Antibody mutations against a bacterial RelE/StbE toxin

The target is the toxin module of a bacterial RelE/StbE family toxin-antitoxin system: MPQIVFTATALRDLERLREFLRSKNPPAAQRAASAIINTIRKLESYPDIGRPIDDNDFSFRELLIDFGDTGYLAMYQYDGGERLTVLCIRHQKEAGY

The starting antibody Fv, with each chain numbered sequentially, is: VH: DVQLQESGPGLVKPSQSLSLTCSVTGYSITSGAGWNWIRQFPGNKLEWMGYISSYGPLNYNPSLKNRVSITRDTSKNQFFLKLNSVTAEDTARYYCTRLQQTFDYWGQGTLVTVSA VL: DIVMTQSQKFMSTSVGDRVSITCKASQNIYGDLAWYQQKPGQSPKLLIYSASRRHTGVPDRFTGSGSGTDFTLTINNMKSEDLADYFCQQNMSSTITFGAGTKLELK

A model of the two together, with the target as the first chain:
């Protein structure tokens, strides 16, 4: 099972997404953070479950994270090694990162 | 077009091993997906047996982990199921499937009967 | 393991009806739920993924809803070709599990 590692960008994305909700609905901000983390953890068991996002390099993948009426996308890289790297996280309605 | 096709013996004796092949066309088994075996018992119950990554790492159903092995031959674009020490309760239709987000492609399934 | 419960094993229905099939997860799976249709003699076919997203080619009379633990597949304007077994499935946990299925039958 690969070890999941977050980049500094991915950690900032998680905080940014939580802050957006915290001003409107603090309990939802906590639940959204939990949904993101718990869904990303399934990559330990199914590292290939995200769809490839680059036709030339299948190591880059995107995981759909569902939360209520909305969702998030985690971009990650995995090449079969011991480490899986979460590169960034965005709300599905944001402009692409 | 992605296609999966199961093959192997339809009759296996108790205490022997069940061996099945999944032949994949239209998509490389090394290209960003998970490859799975799922079986369906008489009475329609579905059971996920295990997963092999496009890179090789495995994840087995804990209820089967001492009996099941999944392997692959990337040069033939095939992956395999071996189930040891079978009993009549292993009689089922065996499917191979692709996991990308969820199970989007299924083979037609092959019936395996375990009987003396 | 996460237990997926489809409380009705059989449902009697008529062409033109609105039919709702339920699935309950034993713990929070957020939206990591798929629905499959299986007609006699065929393999399961993906209908809905991520609780509410239709797979390519699935008619819009099929809708999925719910999140967390309670999920519903709804067939609006049921057609004779929709008579089948329907299964829910979760992949939130390290062990993938299915519901026991719901068979739609004509009255």
């Amino acid at each position: 099972m690969p070890q999941i590692v977050f980049t500094a960008t991915a950690l900032r994305d998680l905080e940014r997404l939580r802050e957006f909700l915290r001003s409107k609905n603090p309990p939802a901000a906590q639940r959204a953070a939990s949904a993101i983390i718990n869904t990303i953890r399934k990559l330990e068991s199914y590292p290939d479950i995200g769809r490839p996002i680059d036709d030339n390099d299948f190591s880059f993948r995107e995981l759909l994270i569902d939360f209520g009426d909305t969702g998030y996308l985690a971009m990650y890289q995995y090449d079969g090694g011991e480490r899986l790297t979460v590169l960034c996280i965005r709300h599905q309605k944001e402009a692409g990162y | 077009d992605v296609q999966l096709q199961e093959s192997g013996p339809g009759l296996v004796k108790p205490s022997q091993s069940l061996s099945l092949t999944c032949s994949v066309t239209g998509y490389s088994i090394t290209s960003g997906a998970g490859w799975n075996w799922i079986r369906q018992f008489p009475g329609n119950k579905l059971e996920w047996m295990g997963y092999i990554s496009s890179y090789g790492p495995l994840n087995y159903n804990p209820s089967l982990k001492n009996r099941v092995s999944i392997t692959r031959d990337t040069s033939k674009n095939q992956f395999f199921l071996k189930l040891n020490s079978v009993t009549a309760e292993d009689t089922a239709r065996y499917y191979c499937t692709r996991l990308q987000q969820t199970f989007d492609y299924w083979g037609q399934g092959t019936l395996v009967t375990v009987s003396a | 393991d996460i237990v997926m419960t489809q409380s009705q094993k059989f449902m009697s229905t008529s062409v033109g009806d609105r039919v709702s099939i339920t699935c309950k997860a034993s713990q929070n799976i957020y939206g990591d739920l798929a629905w499959y249709q299986q007609k006699p003699g065929q393999s399961p076919k993906l209908l809905i993924y991520s609780a509410s997203r239709r797979h390519t080619g699935v008619p819009d009379r099929f809708t999925g809803s719910g999140s967390g633990t309670d999920f519903t597949l709804t067939i609006n304007n049921m057609k004779s070709e929709d008579l089948a077994d329907y299964f829910c499935q979760q992949n939130m946990s390290s062990t993938i599990t299915f519901g026991a299925g719901t068979k739609l039958e004509l009255k």

All structures and effects described here are a model's predictions, plausible but never checked by measurement.

Can asparagine in place of light Gly31 be regarded as beneficial for engaging the target? Yes, it is predicted to help. Glycine in this CDR-L1 position only grazes target Asp66, whereas asparagine rests against target Asp66 and Phe67 and hydrogen-bonds to the backbone of target Gly68. A small polar side chain seems to fill unused space. Light Arg53 also gains a salt bridge to target Asp66, and the mutation is kept.

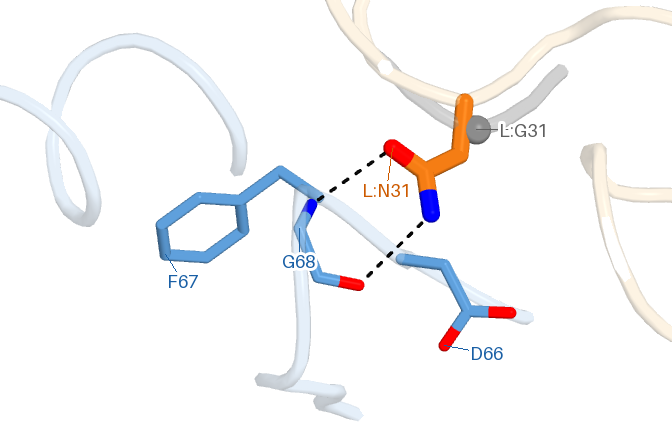
Asparagine in place of light Gly31 near target Asp66, Phe67 and Gly68, with the old side chain gray, the new one orange and the target blue. Each close-up shows one of several predicted models, with close polar atoms joined by dashes; only those that persist from model to model count as bonds in the text.

What is the verdict on lysine in place of heavy Tyr55 with aspartate in place of light Asn91? Beneficial, by prediction. In CDR-H2, lysine lies against target Tyr78, Asp79 and Gly80, as tyrosine did. In CDR-L3, aspartate turns a glancing contact into a salt bridge with target Lys42 and settles against target Ile49. The charge pairing is a plausible explanation, but neither mutation is tested alone. Both are carried forward.

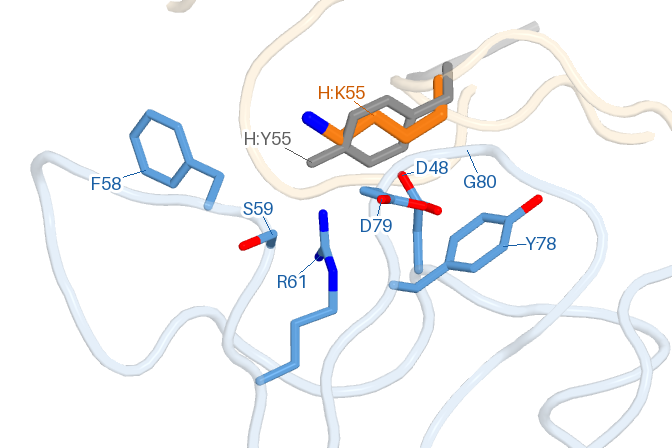
Lysine in place of heavy Tyr55 near target Tyr78, Asp79 and Gly80.

Is binding diminished with phenylalanine in place of heavy Tyr51 and threonine in place of light Tyr30? Yes, predicted binding falls sharply, and the model cannot place the antibody reliably. Heavy Tyr51 sits against target Tyr46 and Pro47 and hydrogen-bonds to target Asp48, using a hydroxyl that phenylalanine lacks. Light Tyr30 covers target Ala35, Asn38 and Phe67, a wide span for threonine. Either loss could be responsible.

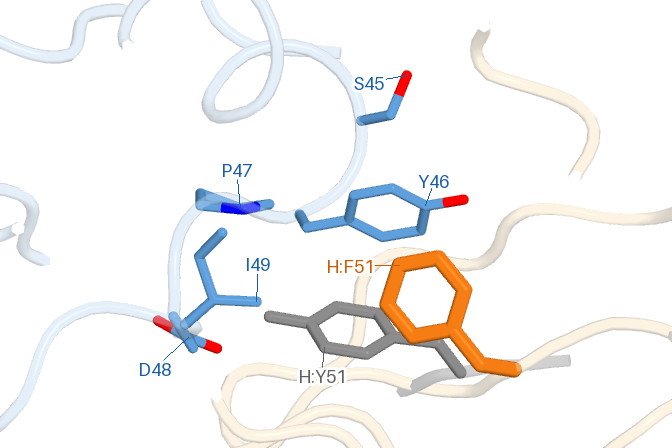
Phenylalanine in place of heavy Tyr51 near target Tyr46, Pro47 and Asp48.

Does the candidate with glycine in place of light Asp32 outperform the best design so far? No, it is predicted to bind far worse. The salt bridge from this CDR-L1 position to target Lys42 disappears, and glycine makes no lasting contact. Heavy Leu99 and light Asp91 also lose touch with target Ile49, suggesting that a polar partner for the lysine steadies the surrounding interface.

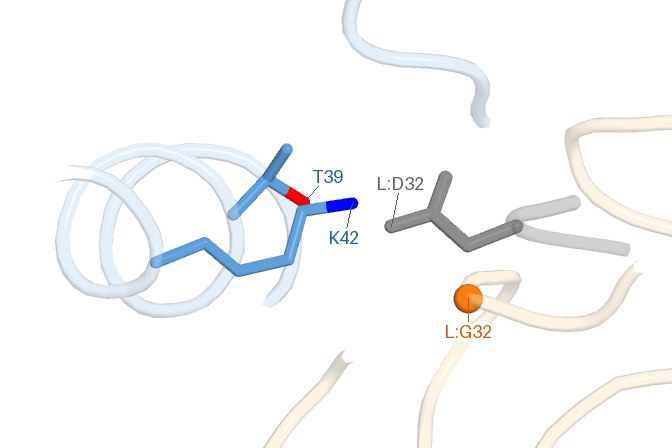
Glycine in place of light Asp32 near target Thr39 and Lys42.

Can leucine in place of heavy Ala33 with histidine in place of light Ile96 be considered beneficial? No, the pair is predicted to be very detrimental, leaving no trustworthy binding mode. Heavy Ala33 only brushes target Asp48 and Arg61, while light Ile96 leans on target Tyr46. Leucine may crowd a polar spot, or histidine may spoil a hydrophobic fit.

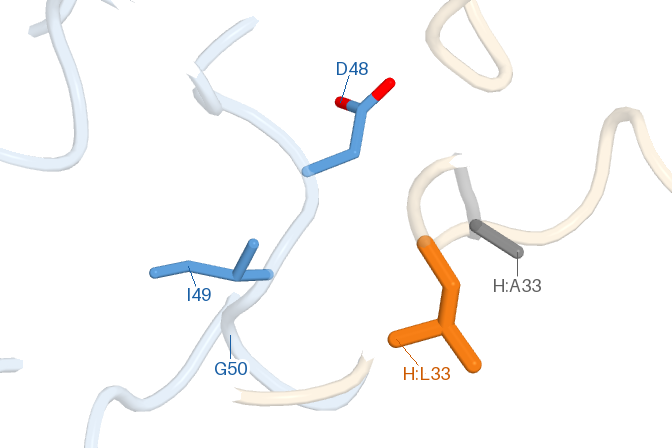
Leucine in place of heavy Ala33 near target Asp48, Ile49 and Gly50.

What is the verdict on lysine in place of heavy Gly34? Strongly detrimental in the model, which finds no convincing complex. This CDR-H1 glycine makes only slight contact with target Asp48. Lysine offers a complementary charge, but there is probably no room for its long side chain.

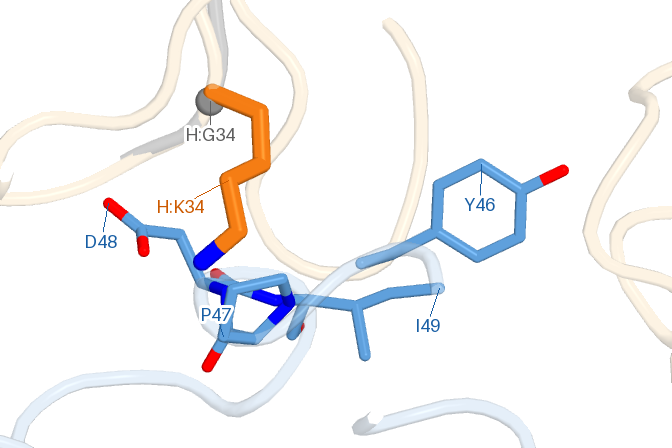
Lysine in place of heavy Gly34, overlaid on the earlier design's pose near target Tyr46, Pro47, Asp48 and Ile49.

Is binding diminished with asparagine in place of heavy Gly32 and glycine in place of heavy Ser54? Yes, it is predicted to weaken. Asparagine keeps the backbone hydrogen bond to target Arg61 and adds contact with target Pro52 and Phe58. Glycine keeps a backbone bond to target Asp48 but gives up serine's side-chain bonds to that residue and to target Arg61. Those losses may outweigh the added packing, though the two effects cannot be separated.

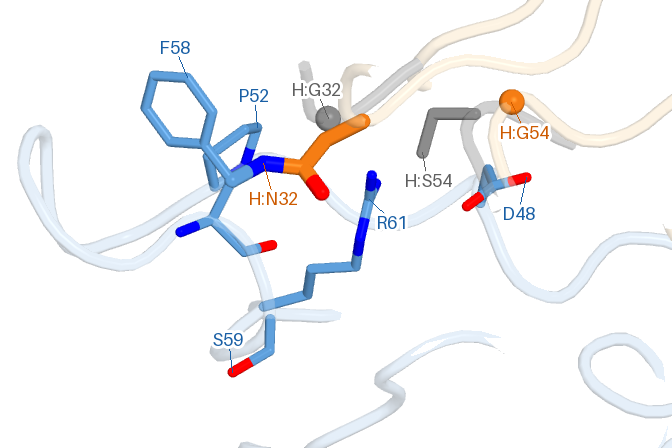
Asparagine in place of heavy Gly32 and glycine in place of heavy Ser54 near target Asp48, Pro52, Phe58 and Arg61.

Does arginine in place of heavy Ser31 with proline in place of light Asp32 outperform the best design so far? No, the computed binding is much poorer. Arginine touches target Phe58, as serine did. Proline cannot form the salt bridge to target Lys42, and heavy Leu99 and light Asp91 again part from target Ile49. The resemblance to glycine at light position 32 makes proline the likelier cause.

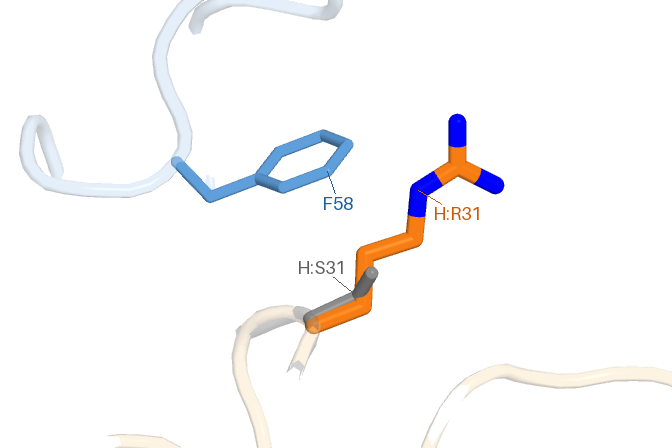
Arginine in place of heavy Ser31 beside target Phe58.

Can threonine in place of heavy Ser54 with leucine in place of light Ser93 be counted as beneficial? No, a large loss is predicted, with no dependable placement on the target. Heavy Ser54 hydrogen-bonds to target Asp48 and Arg61, and the backbone of light Ser93 bonds to target Tyr46. Both replacements could in principle keep those bonds, so the contacts leave the result unexplained. Extra bulk is one possibility.

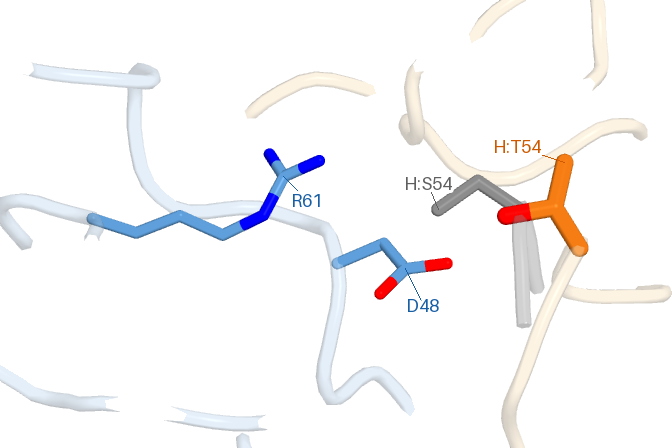
Threonine in place of heavy Ser54 near target Asp48 and Arg61.

What is the verdict on tyrosine in place of heavy Gly34 with histidine in place of heavy Tyr51? Very detrimental, according to a prediction that leaves the complex unresolved. The new tyrosine puts a large ring beside target Asp48, where lysine already fared badly. Histidine may also be too short to reproduce the hydrogen bonds from heavy Tyr51 to that aspartate.

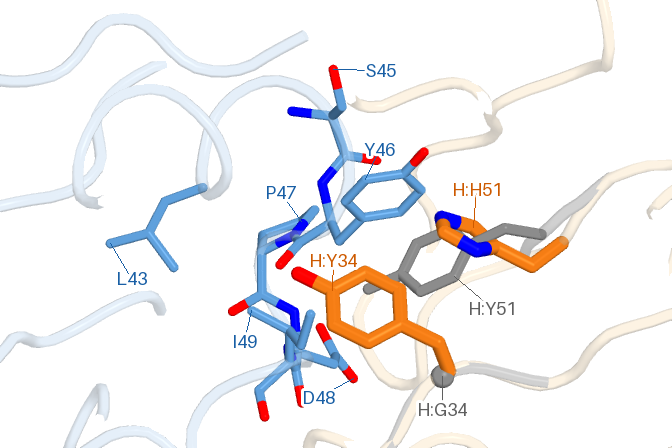
Tyrosine in place of heavy Gly34 and histidine in place of heavy Tyr51, overlaid on the earlier design's pose near target Tyr46, Pro47 and Asp48.

Is binding diminished with valine in place of heavy Leu99 and glutamate in place of light Tyr30? Yes, greatly so in the model, and no credible arrangement emerges. Heavy Leu99, in CDR-H3, nestles against target Tyr46 and Ile49, which the shorter valine may not reach. Glutamate replaces the ring lying against target Ala35 and Phe67 with a charge. Either could be costly.

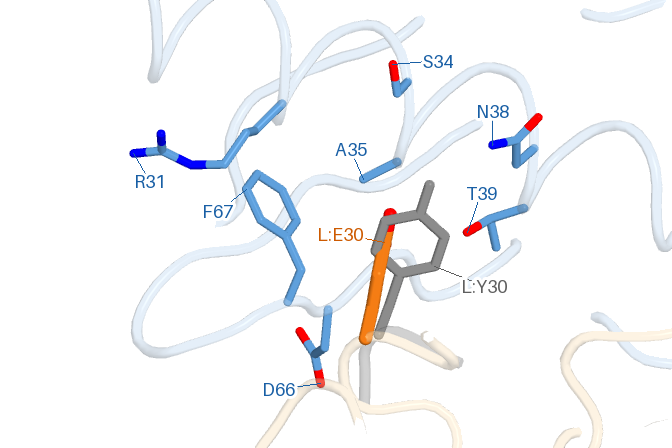
Glutamate in place of light Tyr30, overlaid on the earlier design's pose near target Ala35, Asn38 and Phe67.

Does arginine in place of heavy Ser31 with valine in place of light Thr95 outperform the best design so far? No, it is expected to underperform. Arginine stays against target Phe58 and adds a salt bridge to target Asp55, while valine preserves the backbone bond to target Tyr46. Light Asp91 loses contact with target Ile49, but the contacts do not clearly explain the decline. A new salt bridge is no guarantee of improvement.

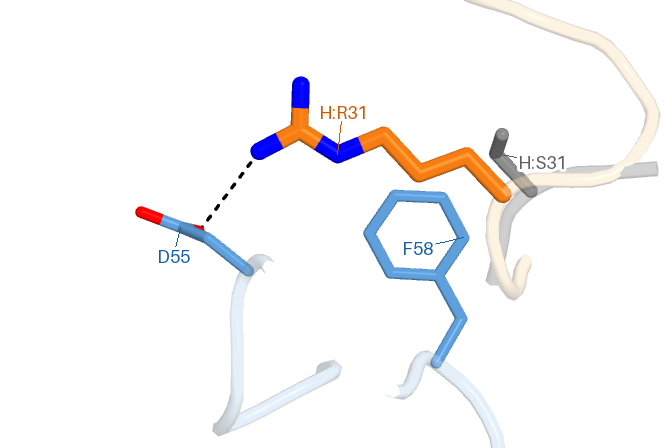
Arginine in place of heavy Ser31 near target Asp55 and Phe58.

Can lysine in place of light Tyr30 be regarded as beneficial? No, it is predicted to be highly detrimental, and the antibody's position becomes uncertain. Here the tyrosine is changed alone. Its broad ring, against target Ala35, Asn38 and Phe67, and its hydrogen bond to that asparagine appear to provide a fit that a flexible, charged chain cannot.

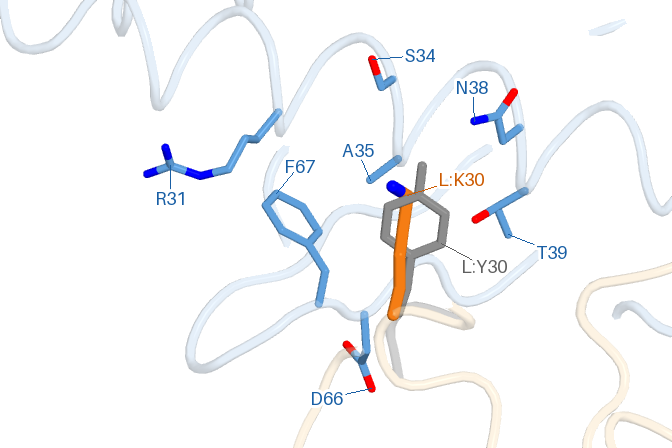
Lysine in place of light Tyr30, overlaid on the earlier design's pose near target Ala35, Asn38 and Phe67.

What is the verdict on asparagine in place of light Asp32? Neutral, with about the same predicted binding. The salt bridge to target Lys42 becomes a hydrogen bond. Set beside glycine and proline, this suggests that a polar partner of the right size matters more than charge, perhaps because light Asp91 also pairs with the lysine. Aspartate is retained.

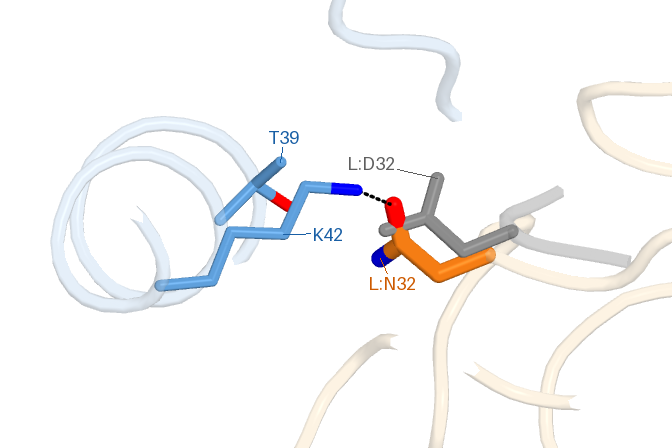
Asparagine in place of light Asp32 near target Thr39 and Lys42.

Is binding diminished with asparagine in place of both light Tyr30 and light Ser94? Yes, the predicted drop is large, with no well-defined complex. Light Ser94 bonds to target Tyr46 through its backbone, which asparagine could also do. Losing the ring that meets target Ala35, Asn38 and Phe67 may be enough to explain the result, although the serine's share is unknown.

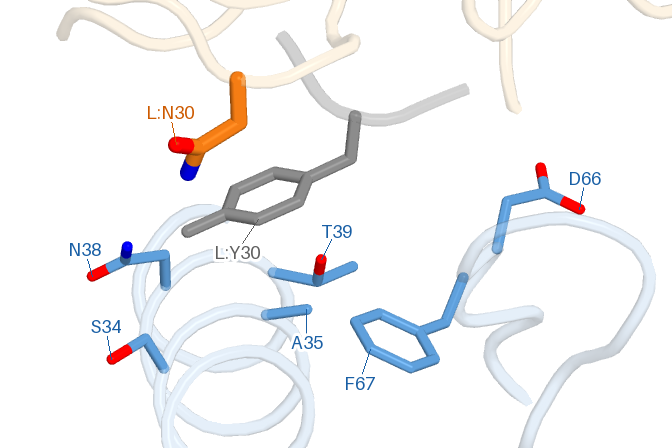
Asparagine in place of light Tyr30 near target Ala35, Asn38 and Phe67.

Does lysine in place of light Asn31 outperform the best design so far? No, the model has it binding less well. Lysine still touches target Asp66 and bonds to the backbone of target Gly68, but it loses the contact with target Phe67 and the backbone hydrogen bond to target Asp66. No salt bridge forms in exchange, so compact asparagine seems the better fit for this edge.

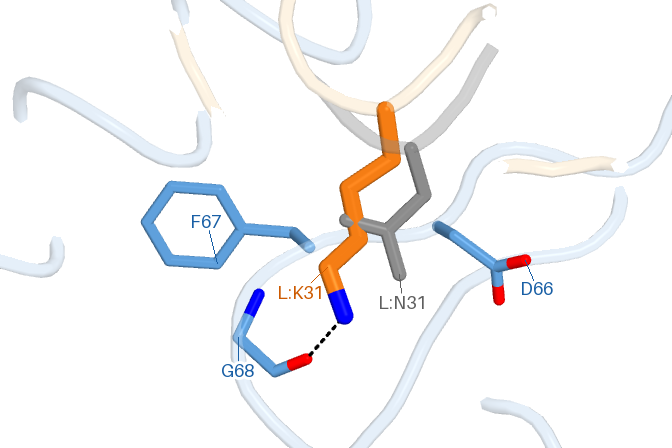
Lysine in place of light Asn31 near target Asp66, Phe67 and Gly68.

Can proline in place of heavy Gly32 be considered beneficial? No, it is predicted to do great harm, and the model settles on no reliable complex. The glycine's backbone hydrogen-bonds to target Arg61, a bond that asparagine preserved. Proline restricts the backbone and probably bends CDR-H1 out of the shape this site needs.

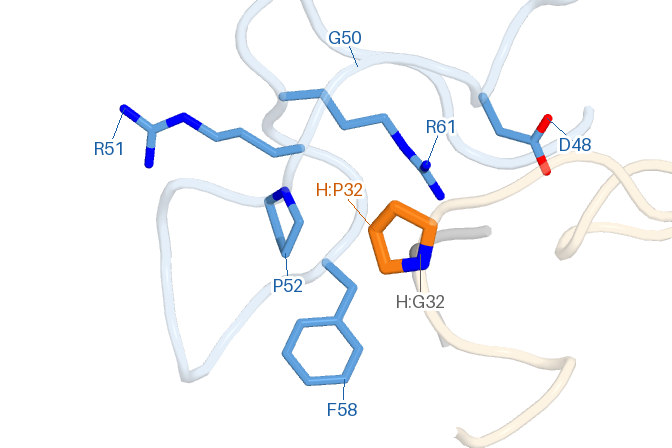
Proline in place of heavy Gly32 near target Asp48, Pro52, Phe58 and Arg61.

What is the verdict on leucine in place of heavy Gln100? Neutral, as far as the prediction can tell. Glutamine rests on target Arg51 and Pro52, whereas leucine only skims that loop, and heavy Ser54 loses its bond to target Arg61. These contacts seem to contribute little, or to be offset in ways that are not apparent. Glutamine stays.

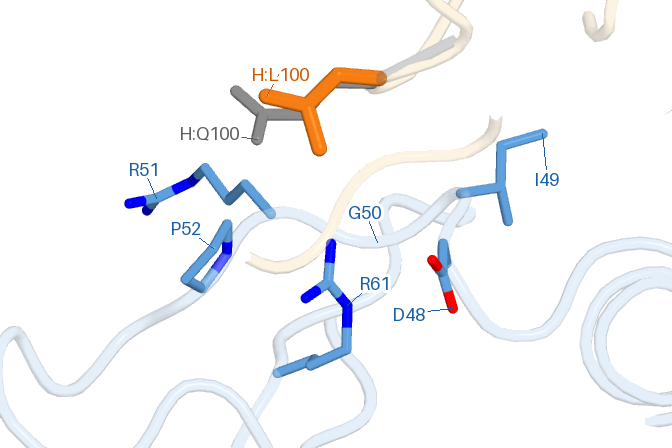
Leucine in place of heavy Gln100 near target Asp48, Ile49, Gly50, Arg51, Pro52 and Arg61.

The best design overall is the second candidate, carrying light Asn31, light Asp91 and heavy Lys55. It is predicted to bind far better than the start, with moderate confidence in the modelled interface.

Its sequence is: VH: DVQLQESGPGLVKPSQSLSLTCSVTGYSITSGAGWNWIRQFPGNKLEWMGYISSKGPLNYNPSLKNRVSITRDTSKNQFFLKLNSVTAEDTARYYCTRLQQTFDYWGQGTLVTVSA VL: DIVMTQSQKFMSTSVGDRVSITCKASQNIYNDLAWYQQKPGQSPKLLIYSASRRHTGVPDRFTGSGSGTDFTLTINNMKSEDLADYFCQQDMSSTITFGAGTKLELK

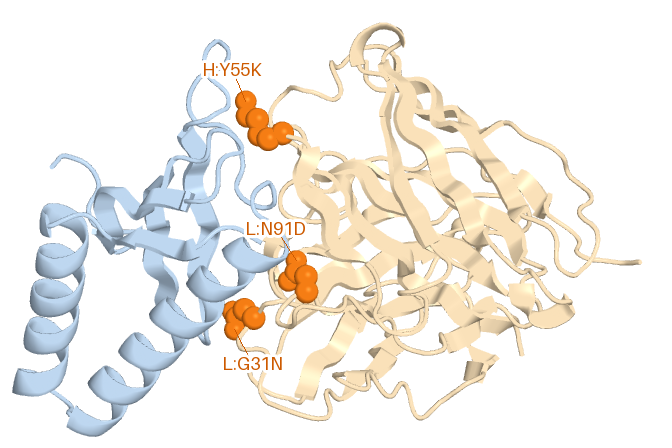
The whole final complex, with the target pale blue, the antibody pale orange and the side chains that differ from the start as orange spheres.

What does this target want from a binder? The predictions favor an interface centered on the target loop from Tyr46 to Ile49. Target Tyr46 meets hydrophobic side chains at heavy Trp48, heavy Leu99 and light Ile96, along with the backbone of light residues 93 to 96. Target Asp48 takes hydrogen bonds from the hydroxyls of heavy Tyr51, Ser53 and Ser54. The evidence for these individual positions is less direct, since they were changed only in pairs or not at all.

On the light chain, the predictions favor tyrosine at position 30, compact asparagine at 31, and aspartate or asparagine at 32 to meet target Lys42, with Asp91 alongside. They argue against bulk at heavy Gly34, proline at heavy Gly32, removing the ring of light Tyr30, and leaving light position 32 without a polar side chain. Adding a positive charge near a target aspartate is not enough by itself, and the side chain apparently has to fit as well.